Substitutions in a minibinder against a Runella protein-tyrosine-phosphatase

The starting design was a helical minibinder of 71 residues, set against a protein-tyrosine-phosphatase from Runella mainly through its second helix and the loop leading into it. All structures and outcomes here were computed rather than measured, so every effect on binding is a prediction.

Target sequence: MSFFQRLFSGKTHQIFKWLSTDMHSHLLPGIDDGSPDMTTTLAYLKELEALGYQKVITTPHVMRELYPNKPTDIKALAATVNEEIVKAGLNIKLEASAEYMLDDGFDTLLENDLLIPIANRYVLIEMSYVAPTLNYENTVFKIQAQGFVPILAHPERYNYLSMNDLERIKSLGCLLQVNMLSLIGYYGKHPQAMSQQLVQQKYASFLGTDMHHNRHLEALKDMSSHSKLVRMIENTEWQNSKL

Starting binder sequence: MTEEEIIEMFKERYKNVVKKYGFDPIDDSHFIMYLVLKQVFKYVPDEDKERLKKKFFKWVEEQKEEAEKNQ

Predicted complex (target, then binder):
Amino acid sequence: MSFFQRLFSGKTHQIFKWLSTDMHSHLLPGIDDGSPDMTTTLAYLKELEALGYQKVITTPHVMRELYPNKPTDIKALAATVNEEIVKAGLNIKLEASAEYMLDDGFDTLLENDLLIPIANRYVLIEMSYVAPTLNYENTVFKIQAQGFVPILAHPERYNYLSMNDLERIKSLGCLLQVNMLSLIGYYGKHPQAMSQQLVQQKYASFLGTDMHHNRHLEALKDMSSHSKLVRMIENTEWQNSKL
Amino acid sequence: MTEEEIIEMFKERYKNVVKKYGFDPIDDSHFIMYLVLKQVFKYVPDEDKERLKKKFFKWVEEQKEEAEKNQ
Repeated sequence: MSFFQRLFSGKTHQIFKWLSTDMHSHLLPGIDDGSPDMTTTLAYLKELEALGYQKVITTPHVMRELYPNKPTDIKALAATVNEEIVKAGLNIKLEASAEYMLDDGFDTLLENDLLIPIANRYVLIEMSYVAPTLNYENTVFKIQAQGFVPILAHPERYNYLSMNDLERIKSLGCLLQVNMLSLIGYYGKHPQAMSQQLVQQKYASFLGTDMHHNRHLEALKDMSSHSKLVRMIENTEWQNSKL
Repeated sequence: MTEEEIIEMFKERYKNVVKKYGFDPIDDSHFIMYLVLKQVFKYVPDEDKERLKKKFFKWVEEQKEEAEKNQ
């Protein structure tokens, strides 16, 4: 369906099918603050498949003290989930990467080749909501020096970052991933305004669900009813479908 | 410092972080806990960190349940 056909149809759009791949979620069972168990994980994957997604690259938290998840454990758990996907007759594909907090453990993981990059290329990173990681620009350079492309997760959720700050981060070679639910105001007015500006100005390269629980899933189901927002999303060429 | 004193320090810091920043205990849980652990873990002997972290997590789940009731 051409861009103009979608603009003139006036019908509910299939934005999840159009994006094809979700690249930010917490769907591995019991590993972080996302899905608590396998039954819930499979129910969420079934619902994401029904929304139109063909692939999920799920990204458990990796944080030195809170969630010290090792790459071998993440990969083993993902393999177990994939066995259950087959048994359940689901067609959605699941891969695992991670969402890395830029904490005092991150440089060690990077230097020792202990990361699980998205598509063997991208490293999804986050910072604290209350203050940026000290010297985070140096960490961005170190990621690139190791041959990876950094993606800053949910930049719209950091109240200490202006649009000028985000343009600077982009100029350093860091890509931006906007949370889909920020666009509809789930995380409040400021993240909503920032996320919409990032999308409208085409600063963002990825859309992610950042799905943890059923409240997020129900909000995602409602997104297609926001036709103006759907058109704004479709007016950008997202990198999601290339994953 | 006793185990009970450490646990009460975790709880007090959790409440202070939630109040100070207006975090949602359900959606912002990992950020709240990140800030609490960053300040409190230096007082916890290494051999006790995992066990006391688990006790704190259990109490945090109770706070999340209470937050759901008030919505």

The site consisted mostly of target loops. At one end, the binder's D24, D27 and D28 faced a basic patch containing the target's R157 and R215. In the middle, the binder's H30, F31 and Y34 lay across the target's H61, M63, M101, S128 and Y129, with binder residues Y21, F23 and L35 gathered around the target's Y129 and V130. At the other end, the binder's M33, L37, F41, K53 and F57 met the target loop carrying E65 and L66. Each variant was built on and compared with the template, meaning the best design up to that point.

L37K, in the binder's second helix, was predicted to destabilize the complex. Leucine had rested against the target's E65 and L66. Lysine kept that contact and added a salt bridge to E65, while the binder's F57 reached the target's Y67. An exposed salt bridge often earns little because water already satisfies both charges, and this one may not have repaid the loss of a branched hydrophobic side chain beside L66.

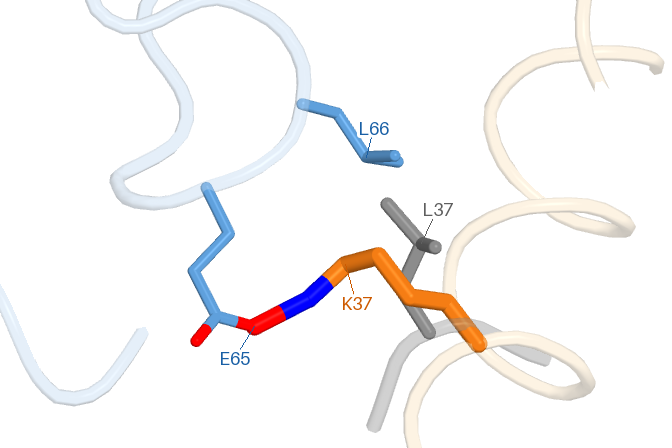
L37K beside the target's E65 and L66, with the old side chain in gray, the new one in orange and target residues in blue. The close-ups each come from a single predicted structure, whose polar contacts are dashed; the text counts only contacts that most of the models share.

With H30Q, also in the second helix, predicted affinity fell. Histidine had hydrogen-bonded to the target's D33 and leaned on its H61. Glutamine touched both but made its hydrogen bond to the target's E126 instead. A flexible amide may fill this polar spot less well than a rigid imidazole ring.

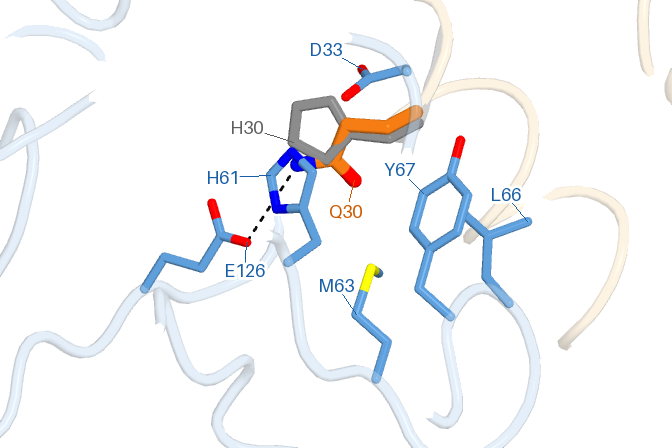
H30Q among the target's D33, H61, M63, L66, Y67 and E126.

L35Y and F41M, made together in the second helix, underperformed in silico by a wide margin. Tyrosine at 35 contacted the target's V130, as leucine had, whereas methionine at 41 gave up phenylalanine's hold on the target's E65. New contacts from the binder's Y34 to the target's D103, and a salt bridge from the binder's K53 to E65, did not compensate. Extra bulk at 35 or the lost contact at 41 could have been responsible, but the pair could not separate them.

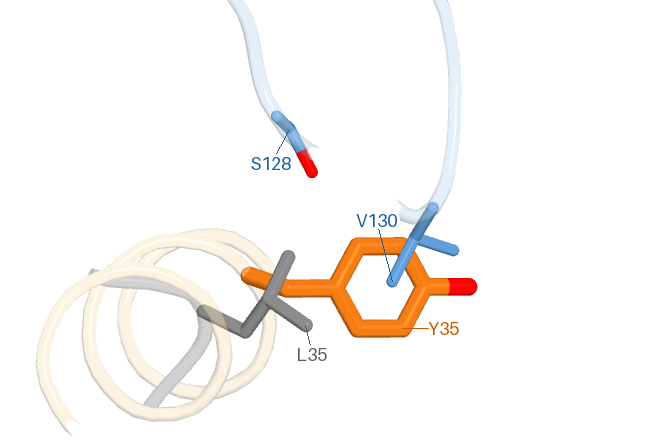
L35Y with the target's S128 and V130.

The variant carrying F41H was predicted to bind more weakly. Phenylalanine had lain against the target's E65, but the smaller, more polar histidine ring made no lasting contact with the target. This suggested that touching E65 from this position was worth something.

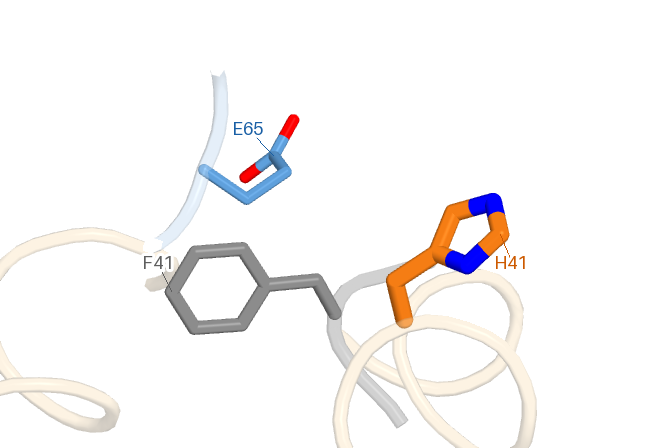
F41H and the target's E65.

D28Q in the second helix and F57L in the third together lowered predicted affinity. Aspartate had formed a salt bridge with the target's R157, whereas neutral glutamine only grazed R157 and Y129. Leucine at 57 scarcely reached the target's L66, which phenylalanine had covered. The binder's K53 drew closer to L66 and its Y34 met the target's D103, but either the lost charge pair or the thinner hydrophobic contact may have outweighed those gains.

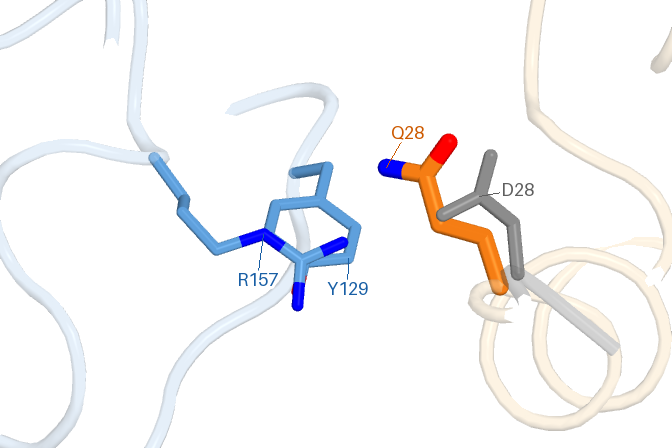
D28Q near the target's Y129 and R157.

N16E in the first helix, combined with F41W, was predicted to stabilize the complex. Position 16 made no sustained contact with the target before or after. Tryptophan lay against the target's E65 as phenylalanine had and also hydrogen-bonded to it, which an indole NH allows. Nearby, the binder's K53 gained a hydrogen bond to the backbone of the target's L66, and its F57 reached the target's Y67. Tryptophan was the more visible change, but this comparison could not credit either substitution alone. Both were carried into the new template.

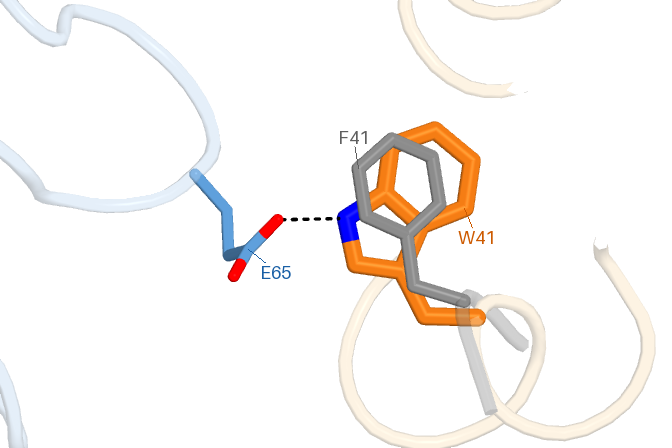
F41W and the target's E65.

Predicted affinity dropped sharply with K53F, in the third helix. The lysine had donated hydrogen bonds to the backbone of the target's E65 and L66. Phenylalanine could only rest against L66, and the binder's F57 lost contact with both L66 and Y67 of the target. An amino group suits a loop's exposed carbonyls, and the lysine probably helped hold this end of the interface in place.

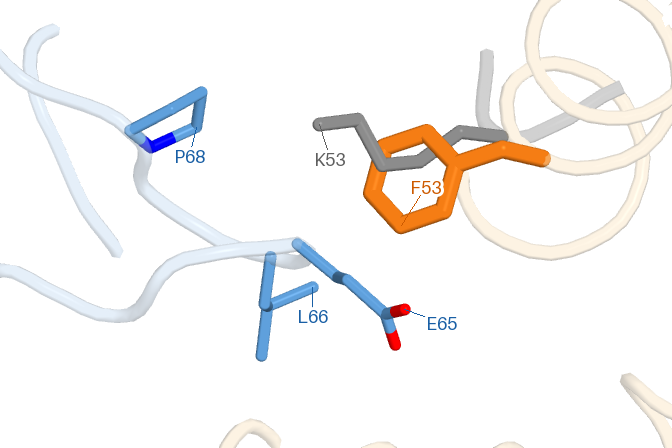
K53F beside the target's E65, L66 and P68.

F23Y, in the loop before the second helix, underperformed the template in silico. Phenylalanine now sat against the target's V130, whereas tyrosine contacted the target's Y129 instead. The added hydroxyl found no hydrogen-bond partner on the target and may have drawn the ring away from the nonpolar valine.

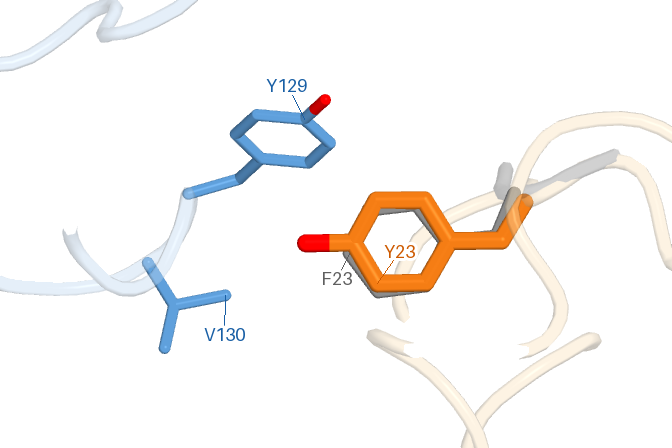
F23Y with the target's Y129 and V130.

I26E and D27Y, neighbors in the same loop, were together predicted to destabilize the complex severely. Isoleucine had leaned on the target's H213 and R215. Aspartate had hydrogen-bonded to the target's Y186, H213 and H216 and formed a salt bridge with R215. The variant could not be placed reliably on the target, so its new contacts were unknown. Replacing a small carboxylate in so polar a niche with a bulky ring was a plausible cause, although I26E may have contributed.

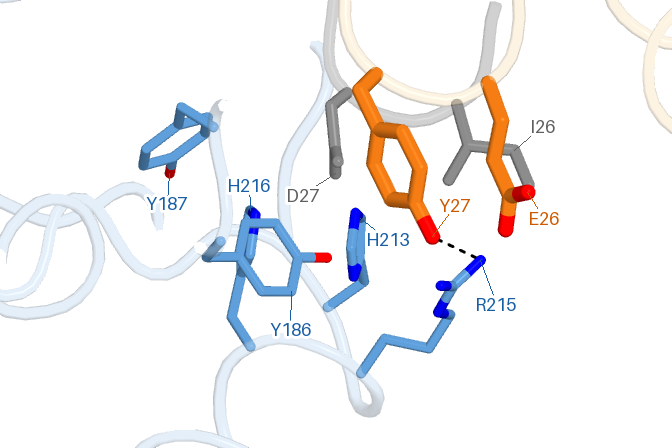
D27Y and I26E with the target's Y186, Y187, H213, R215 and H216.

Pairing H30F with Q71K, at the binder's C-terminus, gave a variant predicted to bind more weakly. In this template, H30 touched the target's H61 and M63 and hydrogen-bonded to its E126. Phenylalanine spread further, reaching the target's L66, Y67 and M101, but could offer E126 no hydrogen bond. Lysine at 71 put a positive charge near the target's R215, which glutamine had only brushed, and the binder's W41 lost its hydrogen bond to the target's E65. Either substitution might have been at fault, but the broader contact brought no net benefit.

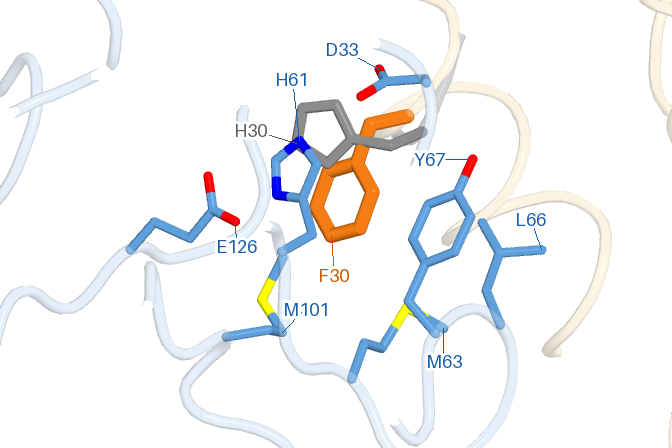
H30F among the target's D33, H61, M63, L66, Y67, M101 and E126.

Q71E left predicted affinity essentially unchanged and was not kept. Glutamate turned a glancing contact with the target's R215 into a salt bridge. A chain end is usually mobile and well solvated, and R215 already had acidic partners on the binder, which may explain why the pairing added so little.

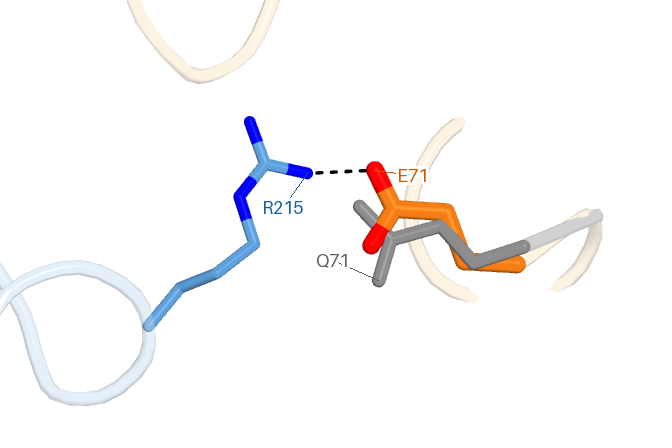
Q71E and the target's R215.

With F31D, in the second helix, predicted affinity rose. Phenylalanine had rested on the target's S128 and Y129. Aspartate kept touching both while hydrogen-bonding to S128 and to the backbone of Y129, and the binder's H30 gained contact with Y129 as well. A short carboxylate can accept hydrogen bonds from a serine hydroxyl and a backbone NH, so it probably satisfied polar groups that the ring had merely covered. This variant became the template.

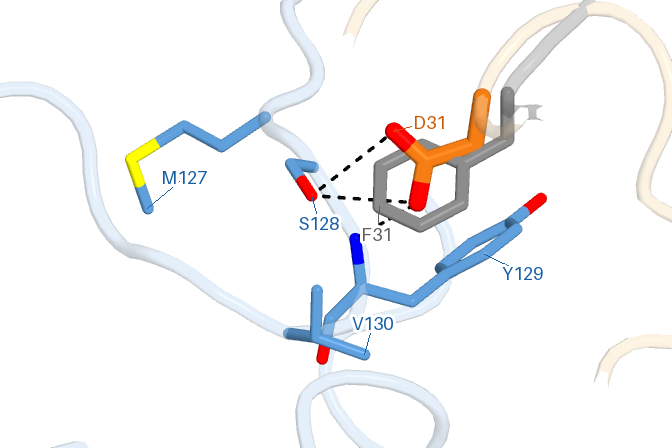
F31D beside the target's M127, S128, Y129 and V130.

Y34Q, a turn further along that helix, performed about as well as the template in silico and was not adopted. Tyrosine had spanned the target's M63, M101, D103 and S128, while glutamine touched only M63. The contacts did not explain why so much could be given up at no clear cost.

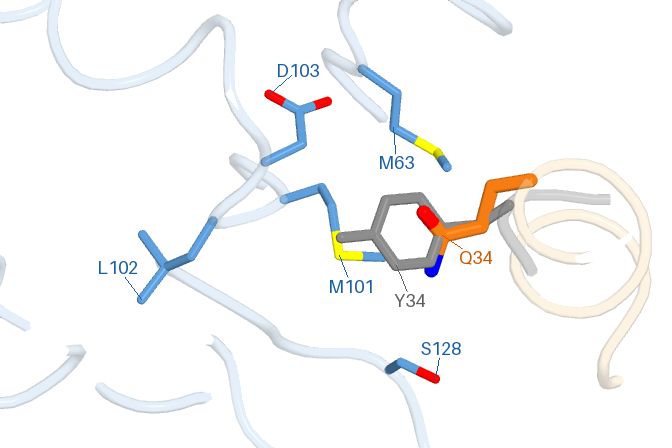
Y34Q with the target's M63, M101, L102, D103 and S128.

W41N was predicted neither to stabilize nor to destabilize the complex appreciably, and tryptophan stayed. Asparagine preserved the hydrogen bond to the target's E65 without the ring's broad contact. The binder's L37 moved against E65, its K53 traded a hydrogen bond to the target's L66 backbone for a salt bridge with E65, and its F57 let go of the target's Y67. These shifts may have roughly cancelled.

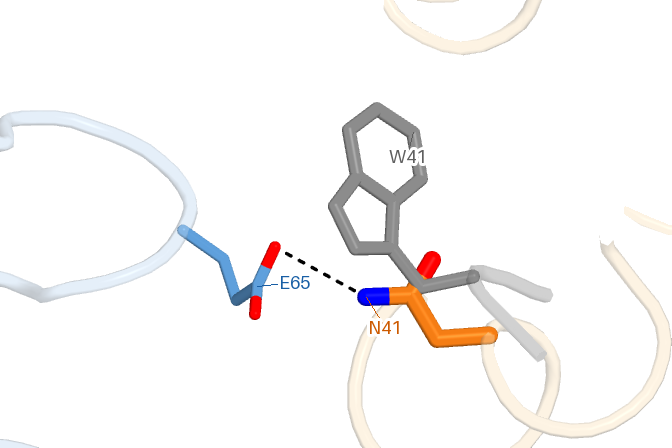
W41N and the target's E65.

W41F, which restored the original residue, also made little difference to predicted affinity and was not retained. Phenylalanine lay against the target's E65 without a hydrogen bond, and the binder's K49 formed a salt bridge with that glutamate. Tryptophan was therefore dispensable in this background, which cautioned against giving it sole credit for the earlier gain with N16E. Across the variants at 41, contact of some kind with E65 seemed to matter more than any one side chain.

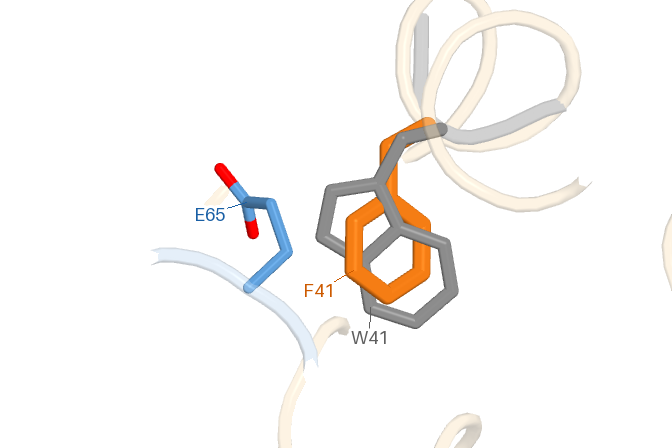
W41F and the target's E65.

The best design overall carried N16E, F31D and F41W, and was predicted to bind far more tightly than the starting design, with a confidently modelled interface.

Final binder sequence: MTEEEIIEMFKERYKEVVKKYGFDPIDDSHDIMYLVLKQVWKYVPDEDKERLKKKFFKWVEEQKEEAEKNQ

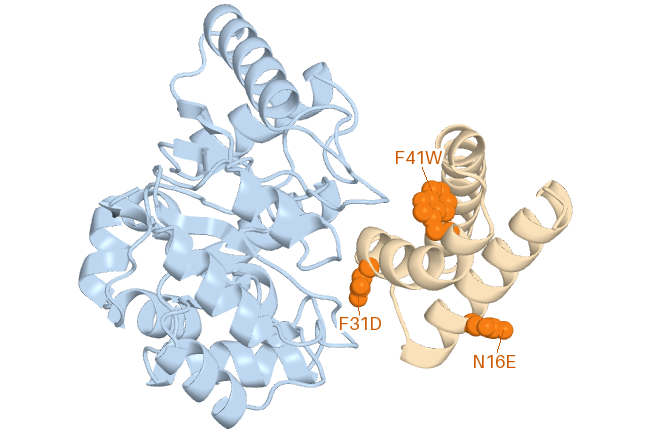
The whole final complex, with the target in pale blue, the binder in pale orange and side chains that differ from the start as orange spheres.

For this target, the predictions favored polar anchors matched to specific partners. The clearest were aspartate at binder position 31, facing the target's S128 and Y129 backbone, and lysine at 53, facing the backbone of the target's E65 and L66. Histidine was preferred at 30, near the target's H61 and E126. Aspartates at 27 and 28 suited the target's basic patch, though each was changed only alongside another residue.

Around those anchors, the predictions favored nonpolar side chains: phenylalanine at binder position 23 by the target's V130, leucine at 37 by its L66 and, less certainly, I26, L35 and F57. Position 41 accepted tryptophan, phenylalanine or asparagine, all of which reached the target's E65, and positions 34 and 71 showed some latitude. The predictions argued against putting aromatic rings in place of the hydrogen-bonding anchors, losing touch with E65 from position 41, and trading hydrophobic contact for an exposed salt bridge.